Substitutions in a minibinder against DinB

The target is the damage-inducible protein DinB from Alphaproteobacteria, possibly a single domain of it.

Target sequence: MISPDHIRLMAVYNRWQNDSLYGAADSLSDEARRLDRGAFFRSIHETLNHILWADQIWMSRLAGTDAPKVPTIPASASQIDAWEALKAARLDFDQQMIDWSLSVTDADIEGDLSWYSGAAKREVSKPRWVLITHMFNHGTHHRGQVHGMLTAAGAKPDDTDIPFMPQAYSDLL

Starting binder, 66 residues: QEPKFDLSMLTKYQQELLLEAWVFGVDAFEVFKEYTGADKETAEIYYKQLIEYFEREYGGFIFPLN

Here is the predicted structure of the unmutated complex.
Amino acid sequence: MISPDHIRLMAVYNRWQNDSLYGAADSLSDEARRLDRGAFFRSIHETLNHILWADQIWMSRLAGTDAPKVPTIPASASQIDAWEALKAARLDFDQQMIDWSLSVTDADIEGDLSWYSGAAKREVSKPRWVLITHMFNHGTHHRGQVHGMLTAAGAKPDDTDIPFMPQAYSDLL
Amino acid sequence: QEPKFDLSMLTKYQQELLLEAWVFGVDAFEVFKEYTGADKETAEIYYKQLIEYFEREYGGFIFPLN
């Protein structure tokens, strides 16, 4: 079981890491961001798109935020084509996730979340705290892929250790 | 006798992508149908078998259902 404090920590950590990776990616040309580097979603640009799409899916179910417009995993990697638009959307959505994290109560974590699975064509139900954990873990997993591609490209993202989160971010807790 | 789906009809990449769609609970039927090249009726039979496979292999992990 996780706590509201844990969720706030992870939402703020998520913001720090996204600022880090998007800042490093911003130092590259658009061509360099789109280069297929062998990752599951191929490129920095495509992987960052998929991370945003995944956060949007889970947040729409957990918090009632807007779902992404594209319906499939392959499409997730290209949902927002322009780099400046992708950056703006990530920044805006990080704020929505932080706002949600500040309002989360024990009741929001307990019990099951039920939703219609388009894949299974039926209602599915899973513990809320597990799905929240998955959302943040999924983001961290794919950010690891992006971090590796960025360093290989010569960009310089920040350190990643949660206990050493910069004061400007930890002040948001 | 209904046609049998075999995972080898999909590349490893296609299998992983479809598994992720199942985890996220997002529609994957048209993507799956395209990957197999089957007509709609056959793809529906195959897709049901794929979902049953995912549920059997991955559906019971980690949740305290008792």
């Amino acid at each position: 079981m996780i706590s509201p404090d844990h969720i706030r920590l992870m939402a703020v950590y998520n913001r720090w890491q996204n600022d880090s990776l998007y800042g490093a990616a911003d130092s590259l040309s658009d061509e360099a961001r789109r280069l297929d580097r062998g990752a599951f979603f191929r490129s920095i640009h495509e992987t960052l798109n998929h991370i945003l799409w995944a956060d949007q899916i889970w947040m729409s179910r957990l918090a009632g935020t807007d779902a992404p417009k594209v319906p499939t995993i392959p499409a997730s990697a290209s949902q927002i084509d322009a780099w400046e638009a992708l950056k703006a959307a990530r920044l805006d959505f990080d704020q929505q996730m932080i706002d949600w994290s500040l309002s989360v109560t024990d009741a929001d974590i307990e019990g099951d979340l039920s939703w219609y699975s388009g894949a299974a064509k039926r209602e599915v139900s899973k513990p809320r705290w597990v799905l929240i954990t998955h959302m943040f873990n999924h983001g961290t997993h794919h950010r690891g892929q992006v971090h590796g591609m960025l360093t290989a490209a010569g960009a310089k993202p920040d350190d990643t250790d949660i206990p050493f989160m910069p004061q400007a971010y930890s002040d948001l807790l | 006798q209904e046609p049998k789906f075999d995972l080898s009809m999909l590349t490893k990449y296609q299998q992983e992508l479809l598994l992720e769609a199942w985890v996220f609970g997002v529609d994957a039927f048209e993507v799956f149908k395209e990957y197999t090249g089957a007509d709609k009726e056959t793809a529906e039979i195959y897709y049901k078998q794929l979902i049953e496979y995912f549920e059997r292999e991955y559906g019971g992990f980690i949740f305290p259902l008792n």

Every structure and effect described here is computed, and none has been confirmed by experiment.

Step 1. With Y13W/I62R/F63Y in place, the binder appears in the model to outbind the starting design. In the first helix, W13 keeps the tyrosine's packing against target F40 and adds a hydrogen bond to that residue's backbone. In the C-terminal loop, R62 gives up the isoleucine's contact with target V130, while Y63 retains V130 but leaves target K126. The new hydrogen bond may explain the gain, though this step cannot separate the substitutions. All three enter the working design.

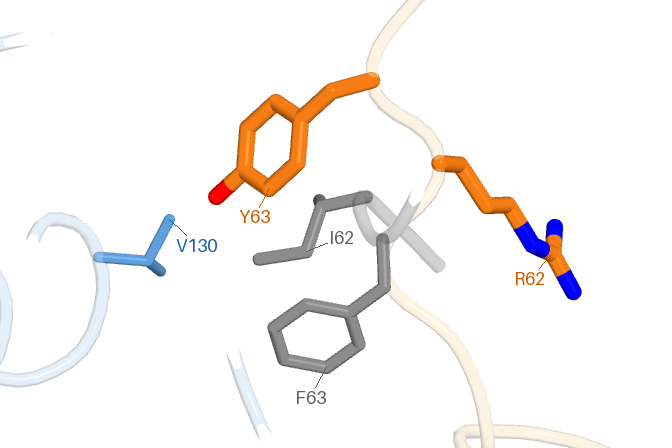
F63Y and I62R near target V130, with the old binder laid onto the new pose; old side chains are gray, new ones orange and target residues blue. Each close-up shows one of several predicted models, with close polar atoms joined by dashes; the text follows the consensus of the predictions, so the two can differ.

Step 2. If L17F/G25N/V26A is introduced, binding is predicted to weaken sharply. No reliable pose emerges for the variant. In the working design, L17 of the first helix packs against target I73 and P74. In the following loop, G25 and V26 form backbone hydrogen bonds with target G118 and A119, and V26 also meets target W53 and I73. Lost glycine flexibility, reduced packing or crowding by phenylalanine could each be responsible.

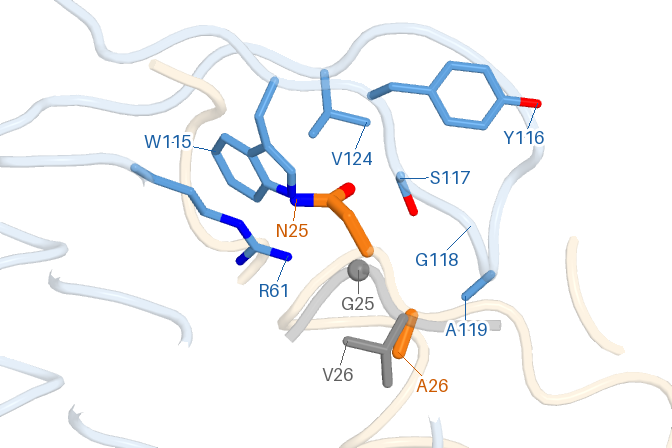
V26A and G25N laid onto the earlier pose, near target R61, W115, G118 and A119.

Step 3. W22Y seems to leave predicted affinity intact. The tryptophan, in the first helix, rests against target A119, whereas the tyrosine only grazes it. That contact apparently contributes little, and the working design keeps W22.

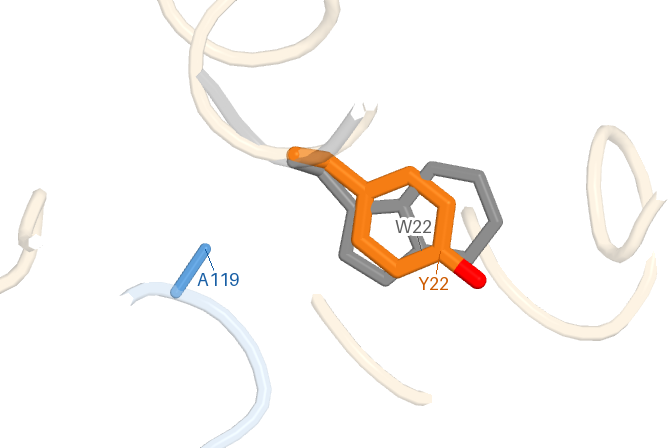
W22Y beside target A119.

Step 4. By the model's reckoning, the F24N variant is a far weaker binder than the working design. F24 ends the first helix and sits among target W53, A54, I57, W58 and H138, with its backbone hydrogen-bonded to target R61. The variant cannot be placed with confidence. A small polar amide is presumably a poor filling for this largely hydrophobic pocket.

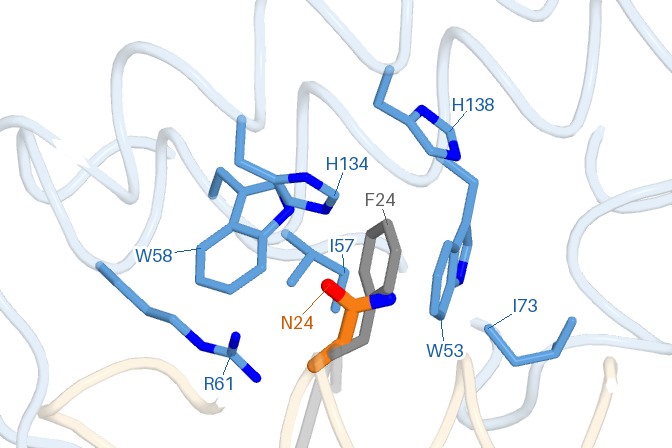
F24N laid onto the earlier pose, among target W53, I57, W58, R61 and H138.

Step 5. In simulations of the complex, the E20V variant is predicted to bind much less favorably than the working design. From the first helix, E20 hydrogen-bonds to target H50 and H138 and packs against target I73. Valine is shorter and has no side-chain group that can bond to a histidine, which probably explains why its binding mode is left uncertain.

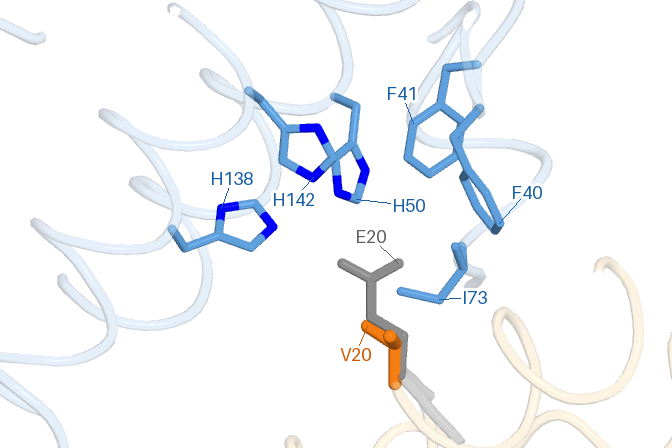
E20V laid onto the earlier pose, near target H50, I73, H138 and H142.

Step 6. The predicted affinity conferred by A21L trails that of the working design by a wide margin. A21, in the first helix, only brushes target I73 and A119, yet the leucine variant yields no dependable pose. A lightly contacting residue need not have space around it, and the larger side chain may hold the helix away from the target.

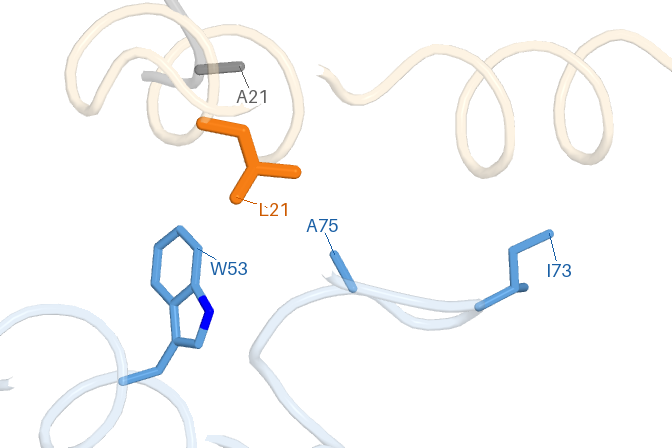
A21L near target W53, I73 and A75.

Step 7. With W13D in place, the modelled binder appears to underperform the working design severely. Tryptophan offers target F40 a broad aromatic face and donates a hydrogen bond to its backbone, and a short, negatively charged aspartate is suited to neither role. The resulting complex is too uncertain for its contacts to be read.

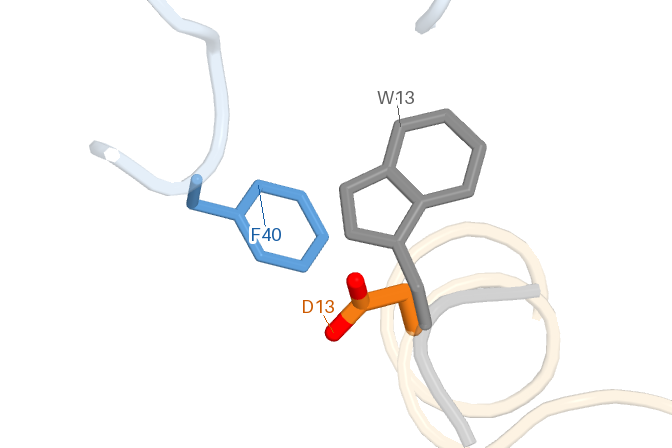
W13D laid onto the earlier pose, beside target F40.

Step 8. If F61W is introduced, binding is expected to stay about the same. Both rings pack from the C-terminal loop against target V130, and the variant also forms a backbone hydrogen bond between W61 and target K126. The site seems to accept a larger aromatic group without rewarding it, so F61 stays.

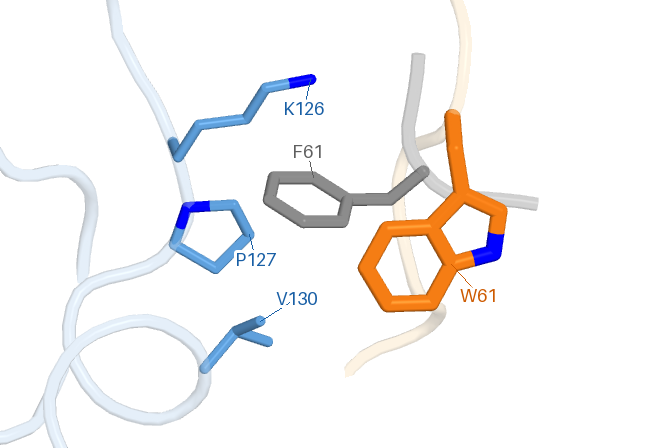
F61W near target K126, P127 and V130.

Step 9. L17F/V26I/D27E seems to diminish predicted affinity greatly. No trustworthy pose is found. L17 and V26, which both pack against target I73, are enlarged together, so crowding is plausible. The loop residue D27 only skims target P71, T72, G118 and A119. L17F is shared with step 2, but neither step isolates it.

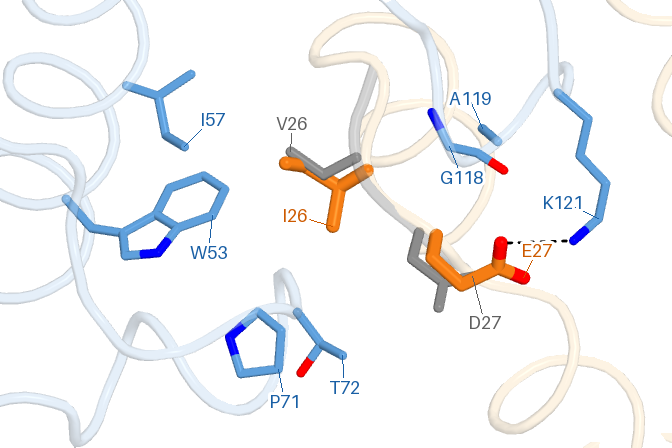
V26I and D27E near target W53, I57, T72, G118 and A119.

Step 10. By the model's reckoning, the W13Y variant is a weaker binder than the working design. The restored tyrosine still packs against target F40 but makes no hydrogen bond to its backbone, and renewed contact between binder D27 and target G118 does not compensate. Because R62 and Y63 remain, this comparison shows that W13 has value of its own, probably through its indole NH and wider ring.

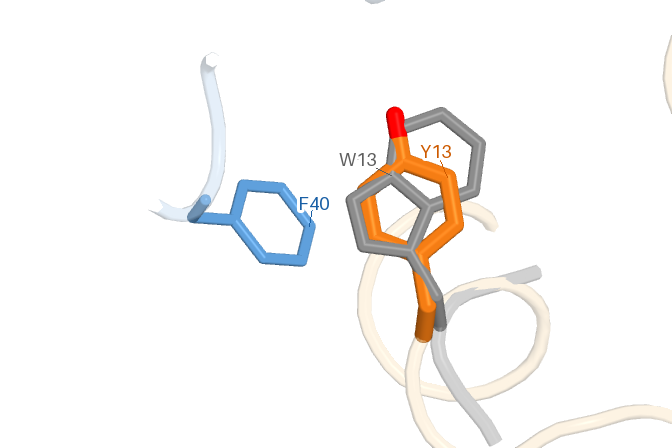
W13Y beside target F40.

Step 11. In simulations of the complex, the I51V variant is predicted to bind more favorably than the working design. I51, in the third helix, packs against target A120, while the shorter valine only lightly touches target A119. Binder W22 now reaches A120 instead. Removing a methylene group may let this target loop settle better against the binder. V51 joins the working design.

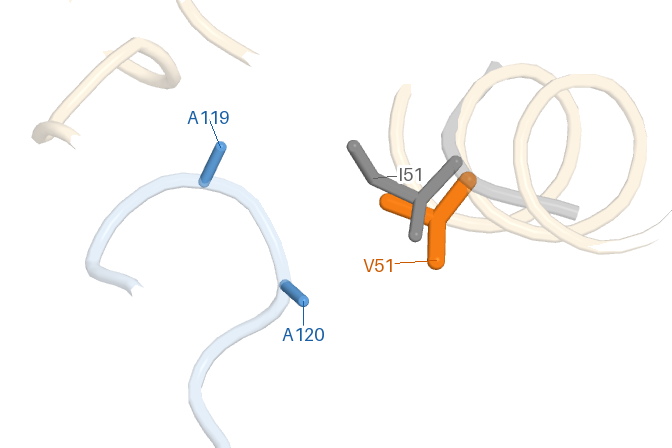
I51V near target A119 and A120.

Step 12. The computed affinity conferred by L17F/G25S/Y47F falls far below that of the working design. F17 keeps target I73 but trades P74 for F40 and F41. S25 retains the backbone bond to target G118, hydrogen-bonds to target W115, and packs against W115 and S117. Binder D27 also gains a salt bridge to target K121. However, F47 in the third helix loses the tyrosine's hydrogen bond to the backbone of target A119, and binder E20 loses its bond to target H138. These losses may outweigh the added contacts, but no single substitution can be blamed.

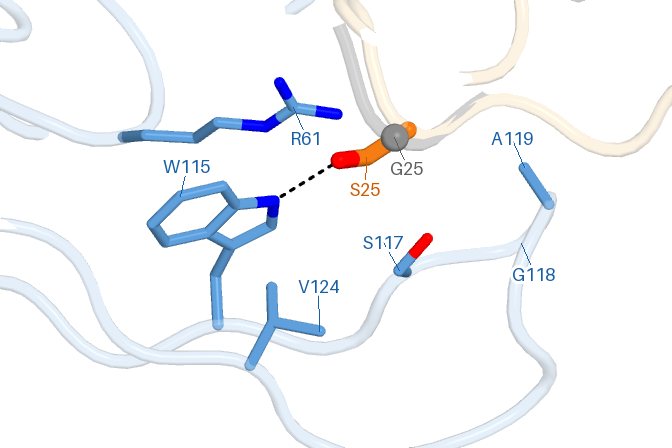
G25S near target R61, W115, S117 and G118.

Step 13. With E55R in place, the binder is predicted to fall well short of the working design. E55, in the third helix, forms a salt bridge with target R122. Reversing the charge would set one arginine against another, a likely reason that the variant has no convincing pose.

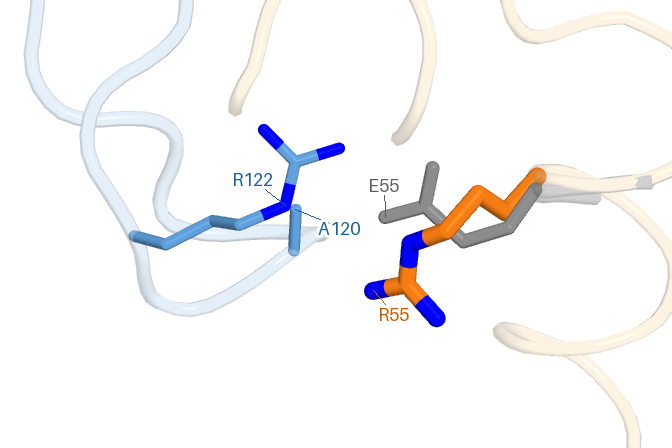
E55R laid onto the earlier pose, near target A120 and R122.

Step 14. If Y47F is introduced alone, binding is expected to weaken. Without the hydroxyl, the hydrogen bond to the backbone of target A119 disappears and the ring makes only glancing contact. Binder W22, V23 and G59 also lose their contacts with target A120, H134 and K126, respectively, suggesting that the bond helps seat the surrounding surface. The decline is smaller than in step 12, so L17F, G25S or both probably added to that loss.

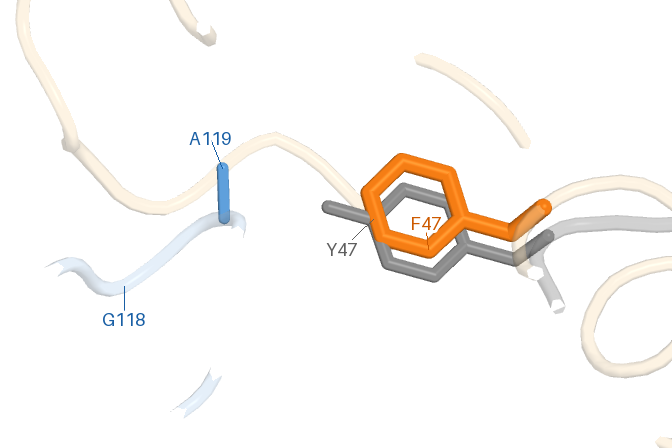
Y47F near target G118 and A119.

Step 15. F24Y seems to lower predicted affinity. Tyrosine preserves the phenylalanine's pocket contacts and adds hydrogen bonds to target W58, H134 and H138, although binder V23 loses its packing against H134. The new bonds may not repay the cost of stripping water from a hydroxyl and fitting it into the pocket. The penalty is milder than with asparagine, consistent with the ring doing most of the work.

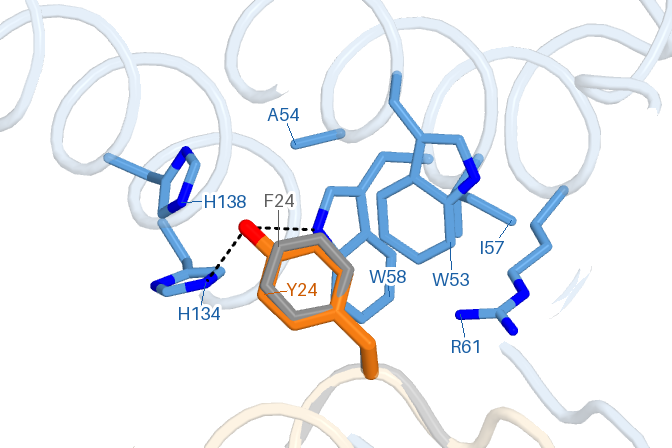
F24Y among target W53, I57, W58, H134 and H138.

Step 16. By the model's reckoning, the Y35N variant is a much weaker binder than the working design. Y35, in the second helix, makes only marginal contact with target P74, and N35 has no persistent partner. Binder V31 and F61 lose target T72 and K126, while binder L17 and Y63 gain target F40 and W129. These shifts do not readily explain so large a decline; the tyrosine may support the binder's own fold.

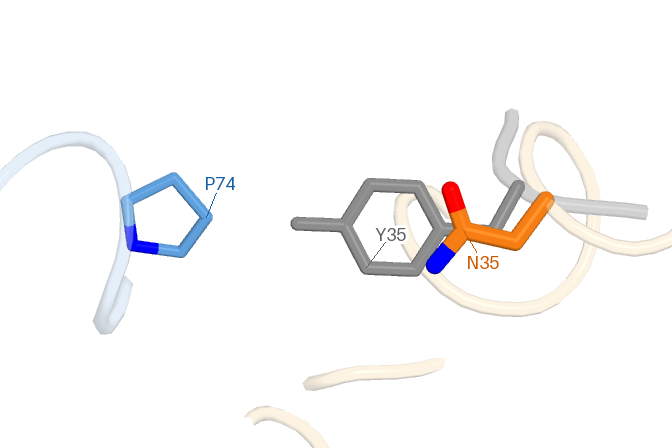
Y35N beside target P74.

The best design overall is that of step 11, carrying Y13W/I51V/I62R/F63Y. It is predicted to bind far better than the starting design, and its interface is modelled with confidence.

Final binder: QEPKFDLSMLTKWQQELLLEAWVFGVDAFEVFKEYTGADKETAEIYYKQLVEYFEREYGGFRYPLN

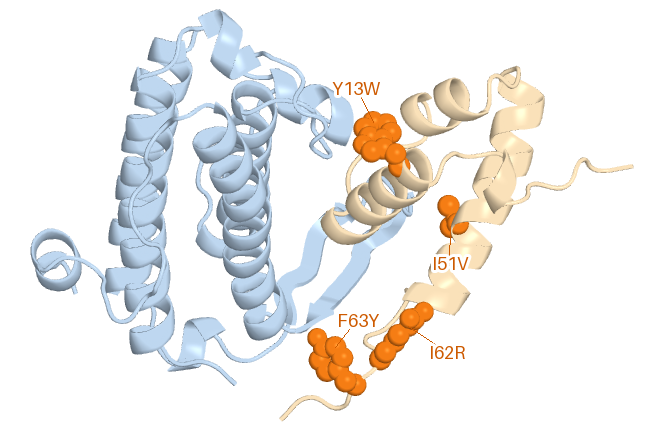
The final complex, with the target pale blue, the binder pale orange and the side chains that differ from the start as orange spheres.

The predictions favor a binder anchored by its first helix. They prefer phenylalanine at position 24 for the pocket around target W53, I57 and W58, glutamate at 20 for target H50 and H138, and tryptophan at 13 for target F40. From the third helix, they favor the hydroxyl of Y47 for the backbone of target A119, an acidic residue at 55 opposite target R122, and valine over isoleucine at 51. Binder L17, G25 and V26 are best retained, although they were changed only in combinations. Positions 22 and 61 tolerate the alternative aromatic residues tried.

The changes to avoid, on the same computed evidence, are polar groups at binder position 24, added bulk at 21, removal of the aromatic ring at 13 or 35, loss of the carboxylate at 20, and a positive charge at 55. Extra hydrogen bonds alone do not ensure a better predicted binder against this target.